A helical minibinder against a PilZ domain

The starting design is a small helical protein that lays its second and third helices across strands and adjoining loops of the target, a PilZ domain-containing protein from Bacillaceae. Every structure and outcome described here is computed, and none has been measured.

Target sequence: MRYRREESFRYKFITPLYCFYSIGNKEEQLKDGKILDLSPNGLRLETSIDLPLATTSIHLTFGLNSNSIRVTGDIQWKKTYSKTCIAGLQLQNDEALKQKIINELKEYVKRERKSGLLNKH

Starting design: QEYTEEEKEEQKKQMLEFLREYRKLVKEAKENGKSLEERLDLLENYMLRGMNKHRPIAGSIFPKAFEVLKKFELKDEDITDEDIEKLVEKEFSQ

The predicted pose of the binder on its target:
């Protein structure tokens, strides 16, 4: 039996979410990037540099609400463009972290809907 | 992206104000007895929110500012206004 709720867990950001990331164990090379979409199991990351191929982990830190979330992802695929790179990451999340991402996304989406209604006035 | 000199100067002013407010927040955190772990969480959250708020600023300043400020916290040293001015001037001159 598979436990999958694709529509309830994946969110495409209206404005990409900025994050910090680092490649492998090179902690001194902290960089910024953009998260294009997020689910408990994966995300798409846009960077201004080319990313290494699939044997290297990416460590990310981002904030949806009041608290930061730290994840580690493995590159599943990438596409390199003239000025950017877009990569699909599979996240190394335990069930507690997956649930934290779900809860933070639900709160983020509620806040974004409320903010959008206020901006229409 | 290329910015006019006026736009760069405004971004620099915004970044100075942003980092000066951090200095105030961390001073208050220390006075309120916040642990190193709590102050590092404050720094991380502040930098993440700032990066998403000030998206027109060149992205490289936020990771570098985070690393510099983290070193001050780890050494239990108070960052001065002069330190902030030097950091911003260095990053905007590149």
């Amino acid at each position: 039996m598979r436990y999958r709720r694709e529509e309830s867990f994946r969110y495409k950001f209206i404005t990409p979410l900025y994050c910090f990331y680092s490649i492998g164990n090179k902690e001194e090379q902290l960089k910024d990037g953009k998260i294009l979409d997020l689910s408990p199991n994966g995300l798409r990351l846009e960077t201004s540099i080319d990313l290494p191929l699939a044997t290297t982990s990416i460590h990310l830190t981002f904030g949806l609400n009041s608290n930061s979330i730290r994840v580690t992802g493995d590159i599943q695929w990438k596409k390199t463009y003239s000025k950017t790179c877009i990569a699909g990451l599979q996240l190394q999340n335990d069930e507690a972290l997956k649930q934290k991402i779900i809860n933070e996304l639900k709160e983020y989406v509620k806040r974004e809907r409320k903010s959008g209604l206020l901006n229409k006035h | 992206q290329e910015y006019t000199e006026e736009e760069k100067e405004e971004q620099k002013k915004q970044m100075l104000e942003f980092l000066r407010e951090y200095r105030k927040l961390v001073k208050e955190a220390k006075e309120n007895g916040k642990s190193l772990e709590e102050r590092l969480d404050l720094l991380e959250n502040y930098m993440l929110r700032g990066m998403n708020k000030h998206r027109p600023i060149a992205g490289s300043i936020f990771p570098k500012a985070f690393e510099v400020l983290k070193k001050f916290e780890l050494k239990d040293e108070d960052i001065t206004d002069e330190d902030i001015e030097k950091l911003v001037e260095k990053e905007f001159s590149q």

The interface centres on the target's Phe20, which is surrounded by the binder's Met47, Leu48 and Met51 from helix 2 and Phe62, Pro63 and Phe66 from helix 3. On one side, the binder's Asp41, Glu44 and Asn45 make polar contacts in the region of the target's Ser68 and Arg70. Elsewhere, the binder's Asn52 and Arg55 meet the target's Tyr18, and helix 3 covers the target's Leu30. All swaps below are in the binder.

The first variant, Arg49→Pro + Phe62→Tyr, underperforms the starting design by a wide margin in silico. No reliable bound arrangement emerges. Arg49 has no lasting target contact, but it lies within helix 2, where proline would break the backbone hydrogen bonding. Tyrosine adds a hydroxyl to a ring that rested against the target's Phe20. Either change could be responsible.

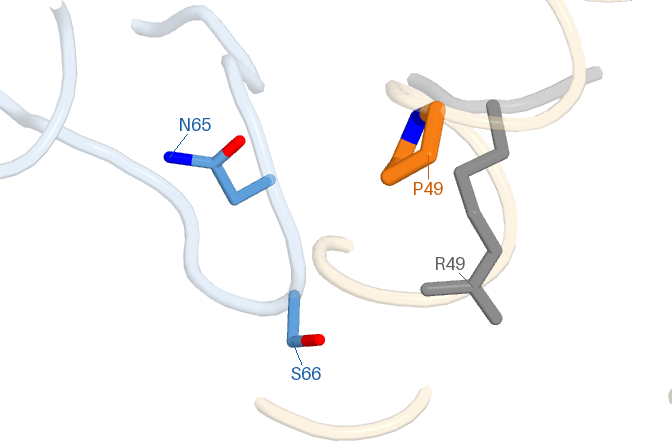
Arg49→Pro near the target's Asn65 and Ser66, with the old side chain gray, the new one orange and target residues blue. Each close-up shows one of several predicted models, with close polar atoms joined by dashes; the description keeps to bonds found in a majority of the models.

Leu48→Val + Pro63→Phe is expected to reduce affinity sharply. Val48 still touches the target's Phe20, Thr61 and Phe62, and Phe63 keeps proline's neighbours, so the contacts offer little explanation. The binder's Glu44 does shift its hydrogen bond from the target's Ser68 to Thr61, suggesting that a shorter side chain in one place and a bulkier one in another alter how the helices sit.

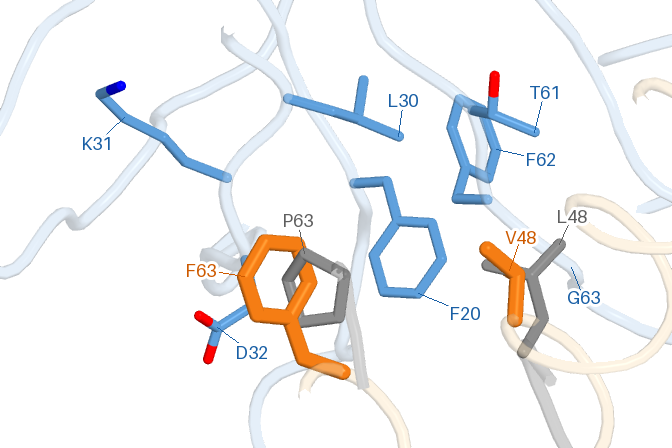
Leu48→Val + Pro63→Phe with the target's Phe20, Leu30, Lys31, Asp32, Thr61 and Phe62.

With Asn52→Thr + Phe62→Ser, the design underperforms badly in silico, and its placement becomes uncertain. The original Asn52 hydrogen-bonds to the backbone of the target's Tyr18, which the shorter threonine may not reach. Serine also removes an aromatic ring from beside the target's Phe20.

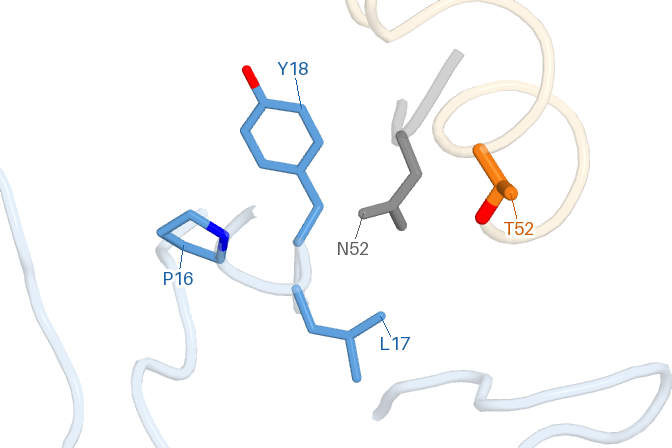
Asn52→Thr beside the target's Pro16, Leu17 and Tyr18.

A large drop in affinity is predicted for Asn52→Phe + Pro63→Tyr. This variant also lacks a dependable binding mode. Phenylalanine's side chain cannot replace the hydrogen bond to the target's Tyr18, and tyrosine may crowd the space that proline occupies beside the target's Phe20 and Leu30.

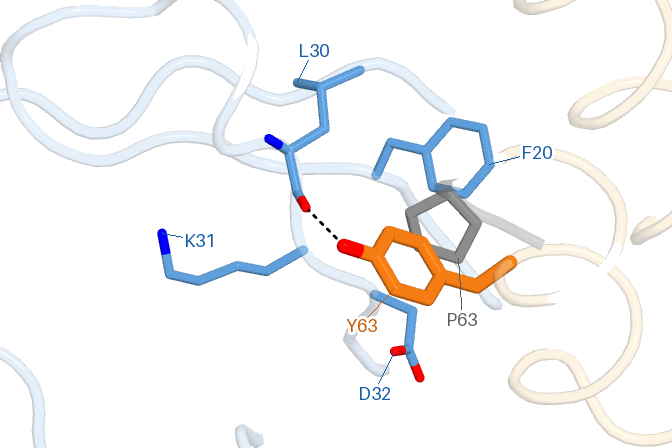
Pro63→Tyr beside the target's Phe20, Leu30, Lys31 and Asp32.

Phe66→Trp + Glu67→Ile performs about as well as the starting design in silico. Trp66 keeps the target's Phe20 and Leu30 as partners and reaches Thr61, while Ile67 keeps Leu30 and adds Glu28. This part of helix 3 appears to tolerate greasier side chains, but the extra contact brings no evident gain, and neither swap is kept.

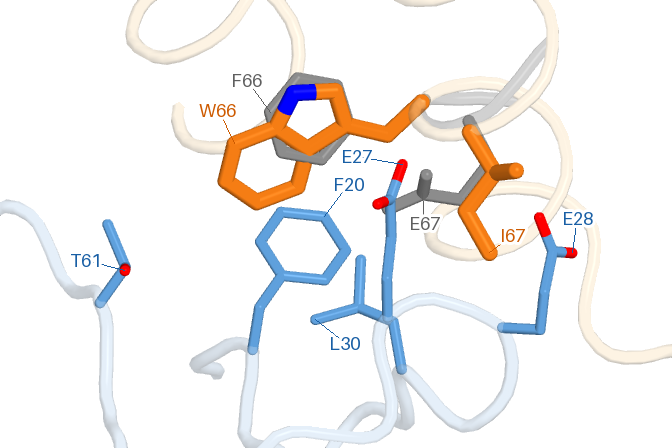
Phe66→Trp + Glu67→Ile with the target's Phe20, Glu28, Leu30 and Thr61.

Glu44→Leu + Glu67→Tyr is expected to reduce affinity greatly. Leu44 lies against the target's Phe20 and Thr61 but cannot reproduce glutamate's hydrogen bond to Ser68 or its salt bridge to Arg70. The binder's Asp41 loses its own bridge to that arginine, and Tyr67 leaves the target's Leu30, only grazing Glu28. Stripping the arginine of its acidic partners is a plausible cost.

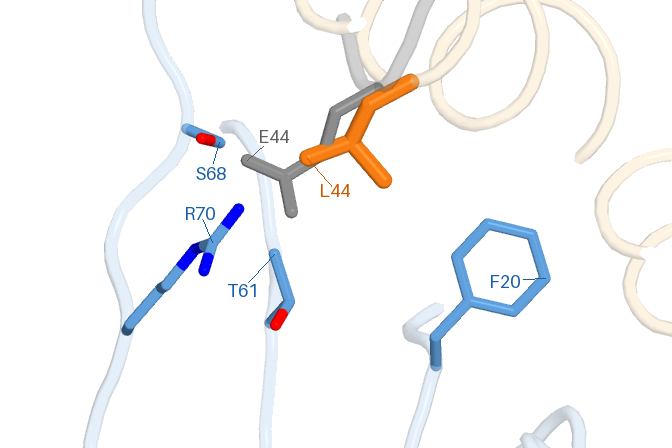
Glu44→Leu among the target's Phe20, Thr61, Ser68 and Arg70.

In silico, Glu44→Trp + Phe62→Leu underperforms severely. The model cannot place it with confidence. Tryptophan puts a large uncharged ring where a carboxylate met the target's Ser68 and Arg70, and leucine gives up the aromatic contact with the target's Phe20.

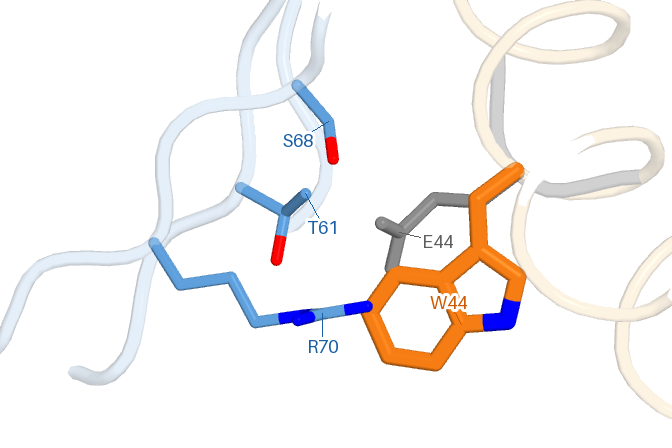
Glu44→Trp, laid onto the earlier design's pose, with the target's Thr61, Ser68 and Arg70.

Met51→Gln + Phe62→Met is likewise expected to reduce affinity steeply, with no trustworthy complex predicted. Met51 normally spans the target's Tyr18, Cys19 and Phe20. Glutamine is similar in length, but its amide would be costly to bury on that largely nonpolar surface. As in the earlier variants that replace the binder's Phe62, the accompanying swap prevents assigning blame.

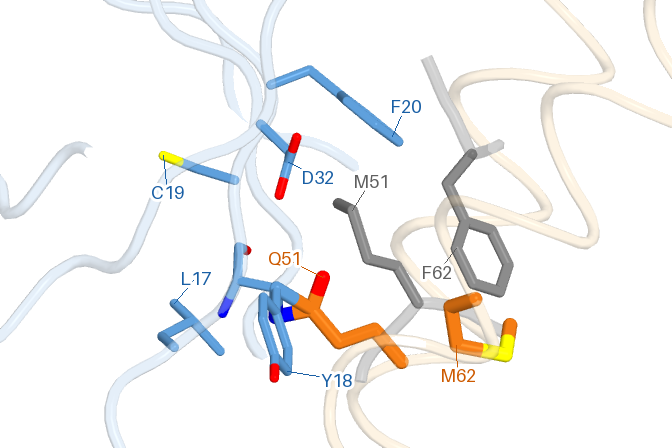
Met51→Gln + Phe62→Met with the target's Tyr18, Cys19, Phe20 and Asp32.

The pair Glu44→Asn + Asn45→Asp underperforms heavily in silico and yields no settled pose. Asn44 is shorter than glutamate and has no charge to offer the target's Arg70. Asp45 lacks the side-chain hydrogen donor with which asparagine may engage the backbone of the target's Ser68. Moving the negative charge along by one residue does not seem to preserve the network.

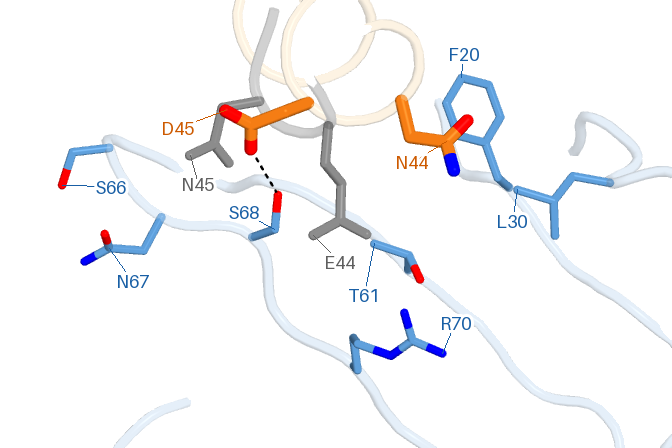
Glu44→Asn + Asn45→Asp near the target's Ser66, Asn67, Ser68 and Arg70.

Asp41→Gln + Pro63→Ile outperforms the starting design in silico and becomes the best design so far. Position 41 trades its salt bridge with the target's Arg70 for a hydrogen bond to Ser68, while the binder's Glu44 keeps its bridge and Asn45 gains hydrogen bonds to the target's Asn67 and Ser68. Ile63 retains the target's Phe20, Leu30 and Lys31 but not Asp32, and the binder's Phe62 and Glu67 slip off the target's Phe20 and Leu30, respectively. The richer hydrogen bonding may explain the gain, although the swaps are not tested apart.

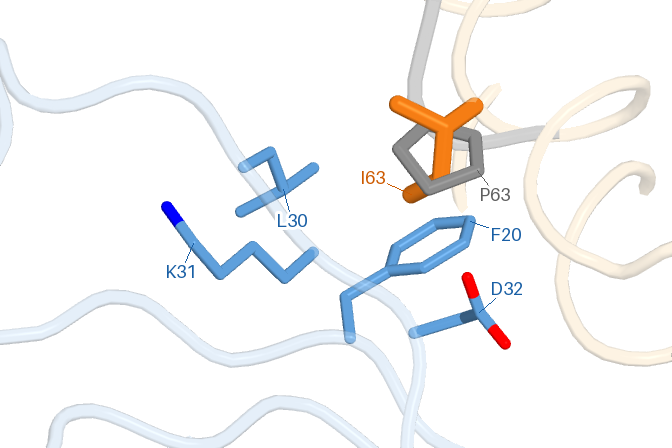
Pro63→Ile beside the target's Phe20, Leu30, Lys31 and Asp32.

Applied to that design, Ile63→Pro + Glu67→Val is expected to enhance affinity. The restored proline regains the target's Asp32, and Val67 settles against the target's Leu30, whereas the glutamate only brushed Gln29. A small hydrophobic side chain is a natural partner for leucine. The binder's Met51 also reaches the target's Asp32, and its Leu48 reaches Ser68, though Asn45 gives up a hydrogen bond to that serine. Isoleucine at position 63 is evidently dispensable. The best design so far now carries Gln41 and Val67.

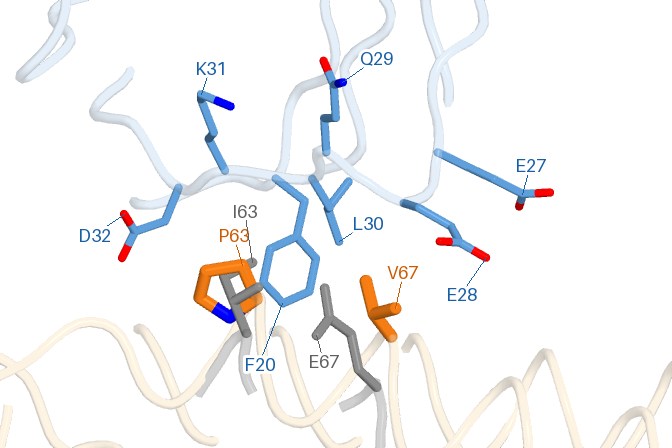
Ile63→Pro + Glu67→Val with the target's Phe20, Gln29, Leu30, Lys31 and Asp32.

Gly59→Pro + Lys86→Glu leaves predicted affinity about unchanged and is not adopted. In the loop before helix 3, proline touches the target's Tyr18 and Asp32, where glycine had no steady partner. The binder's Met51 loses Asp32, however, so one contact may simply replace another. Position 86, in helix 4, does not engage the target in either form.

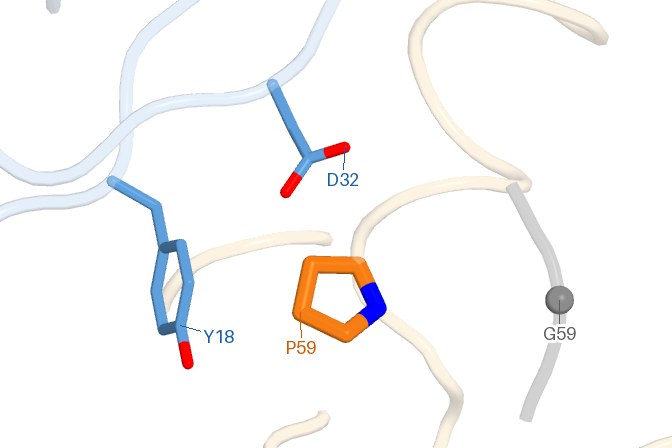
Gly59→Pro with the target's Tyr18 and Asp32, the old binder laid onto the new pose.

Met47→Leu + Leu74→Lys underperforms the best design so far in silico. Leu47 still meets the target's Phe20, and position 74 has no steady target contact before or after, yet the binder's Val67 loses the target's Leu30. The branched leucine may fit less well than methionine, or lysine may disturb the packing of helix 3 within the binder.

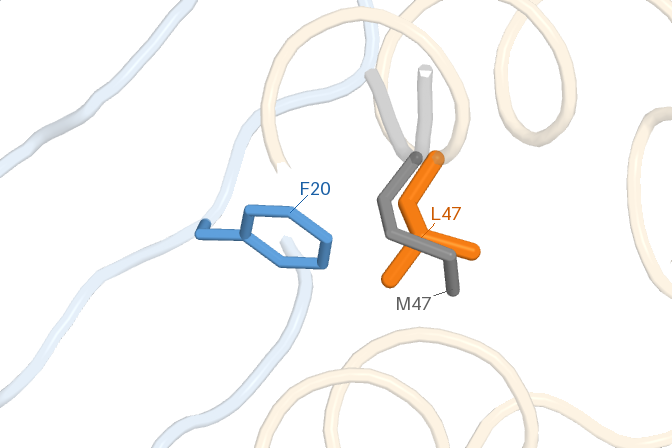
Met47→Leu beside the target's Phe20.

For Glu44→Gln + Pro63→Phe, the expected loss of affinity is large. Despite resembling glutamate, Gln44 leaves the target's Thr61, Ser68 and Arg70 and touches only Phe20. The hydrogen bonds from the binder's Gln41 to the target's Ser68 and from Asn45 to the target's Asn67 disappear too, and Phe63 loses the target's Leu30. New contacts with the target's Thr15, Leu17 and Cys19 do not compensate. Both the missing charge and the bulky ring may contribute.

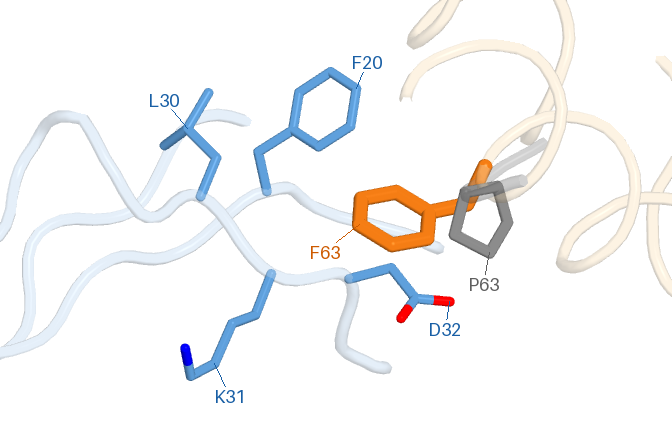
Pro63→Phe with the target's Phe20, Leu30, Lys31 and Asp32, the old binder laid onto the new pose.

Gly59→Pro + Glu77→Lys roughly matches the best design so far in silico and is not kept. Proline again meets the target's Tyr18 and Asp32 while the binder's Met51 loses Asp32. The charge reversal falls in a loop with no steady target contact.

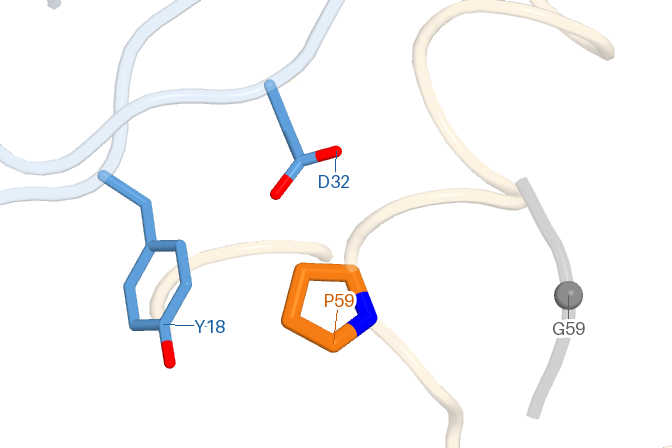
Gly59→Pro beside the target's Tyr18 and Asp32, with the old binder laid onto the new pose.

No appreciable change in affinity is expected from Gly59→Pro + Leu87→Ile, which is also set aside. Position 87 makes no lasting target contact, and Pro59 repeats the same exchange, this time with the binder's Arg55 also touching the target's Thr15. Similar results with three different partner swaps suggest that proline is tolerated here but adds little.

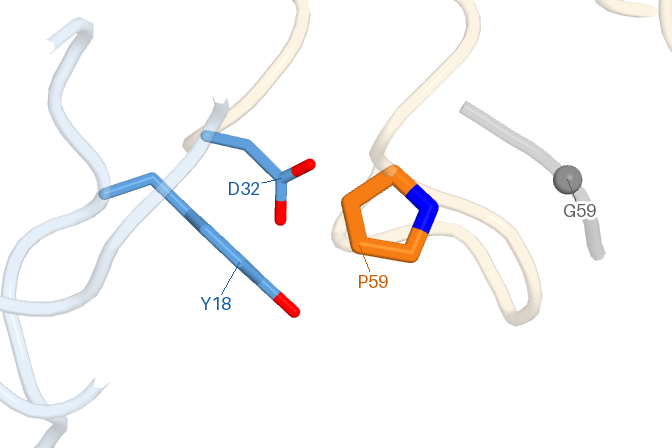
Gly59→Pro next to the target's Tyr18 and Asp32, shown with the old binder laid onto the new pose.

The best design overall differs from the start by Asp41→Gln + Glu67→Val. It outperforms the start in silico, and its interface is predicted with confidence. That model also shows salt bridges from the binder's Arg55 and Lys70 to the target's Asp32 and Glu27, respectively.

Final design: QEYTEEEKEEQKKQMLEFLREYRKLVKEAKENGKSLEERLQLLENYMLRGMNKHRPIAGSIFPKAFVVLKKFELKDEDITDEDIEKLVEKEFSQ

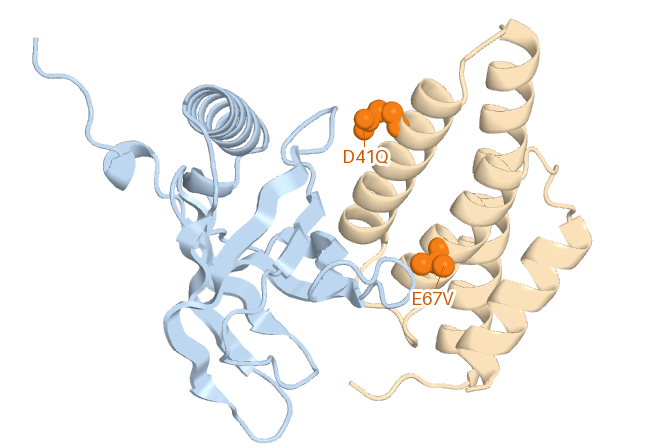
The final complex, with the target pale blue, the binder pale orange and the side chains that differ from the start as orange spheres.

The predictions favor a close nonpolar cover over the target's Phe20, supplied by the binder's Met47, Leu48, Met51, Phe62, Pro63 and Phe66, with a hydrophobic residue such as Val67 against the target's Leu30. Beside this core they favor precise polar partners: Glu44 for the target's Arg70 and Ser68, Gln41 and Asn45 for the target's Asn67–Ser68 loop, and Asn52 for the backbone of the target's Tyr18. Because the swaps come in pairs, these preferences are inferences. On that evidence, avoid losing the charge at binder position 44, placing aromatic rings at 63, replacing Asn52 or Phe62, making position 51 polar, or putting proline inside helix 2. Added contact at binder positions 59 and 66 appears acceptable but brings no predicted gain.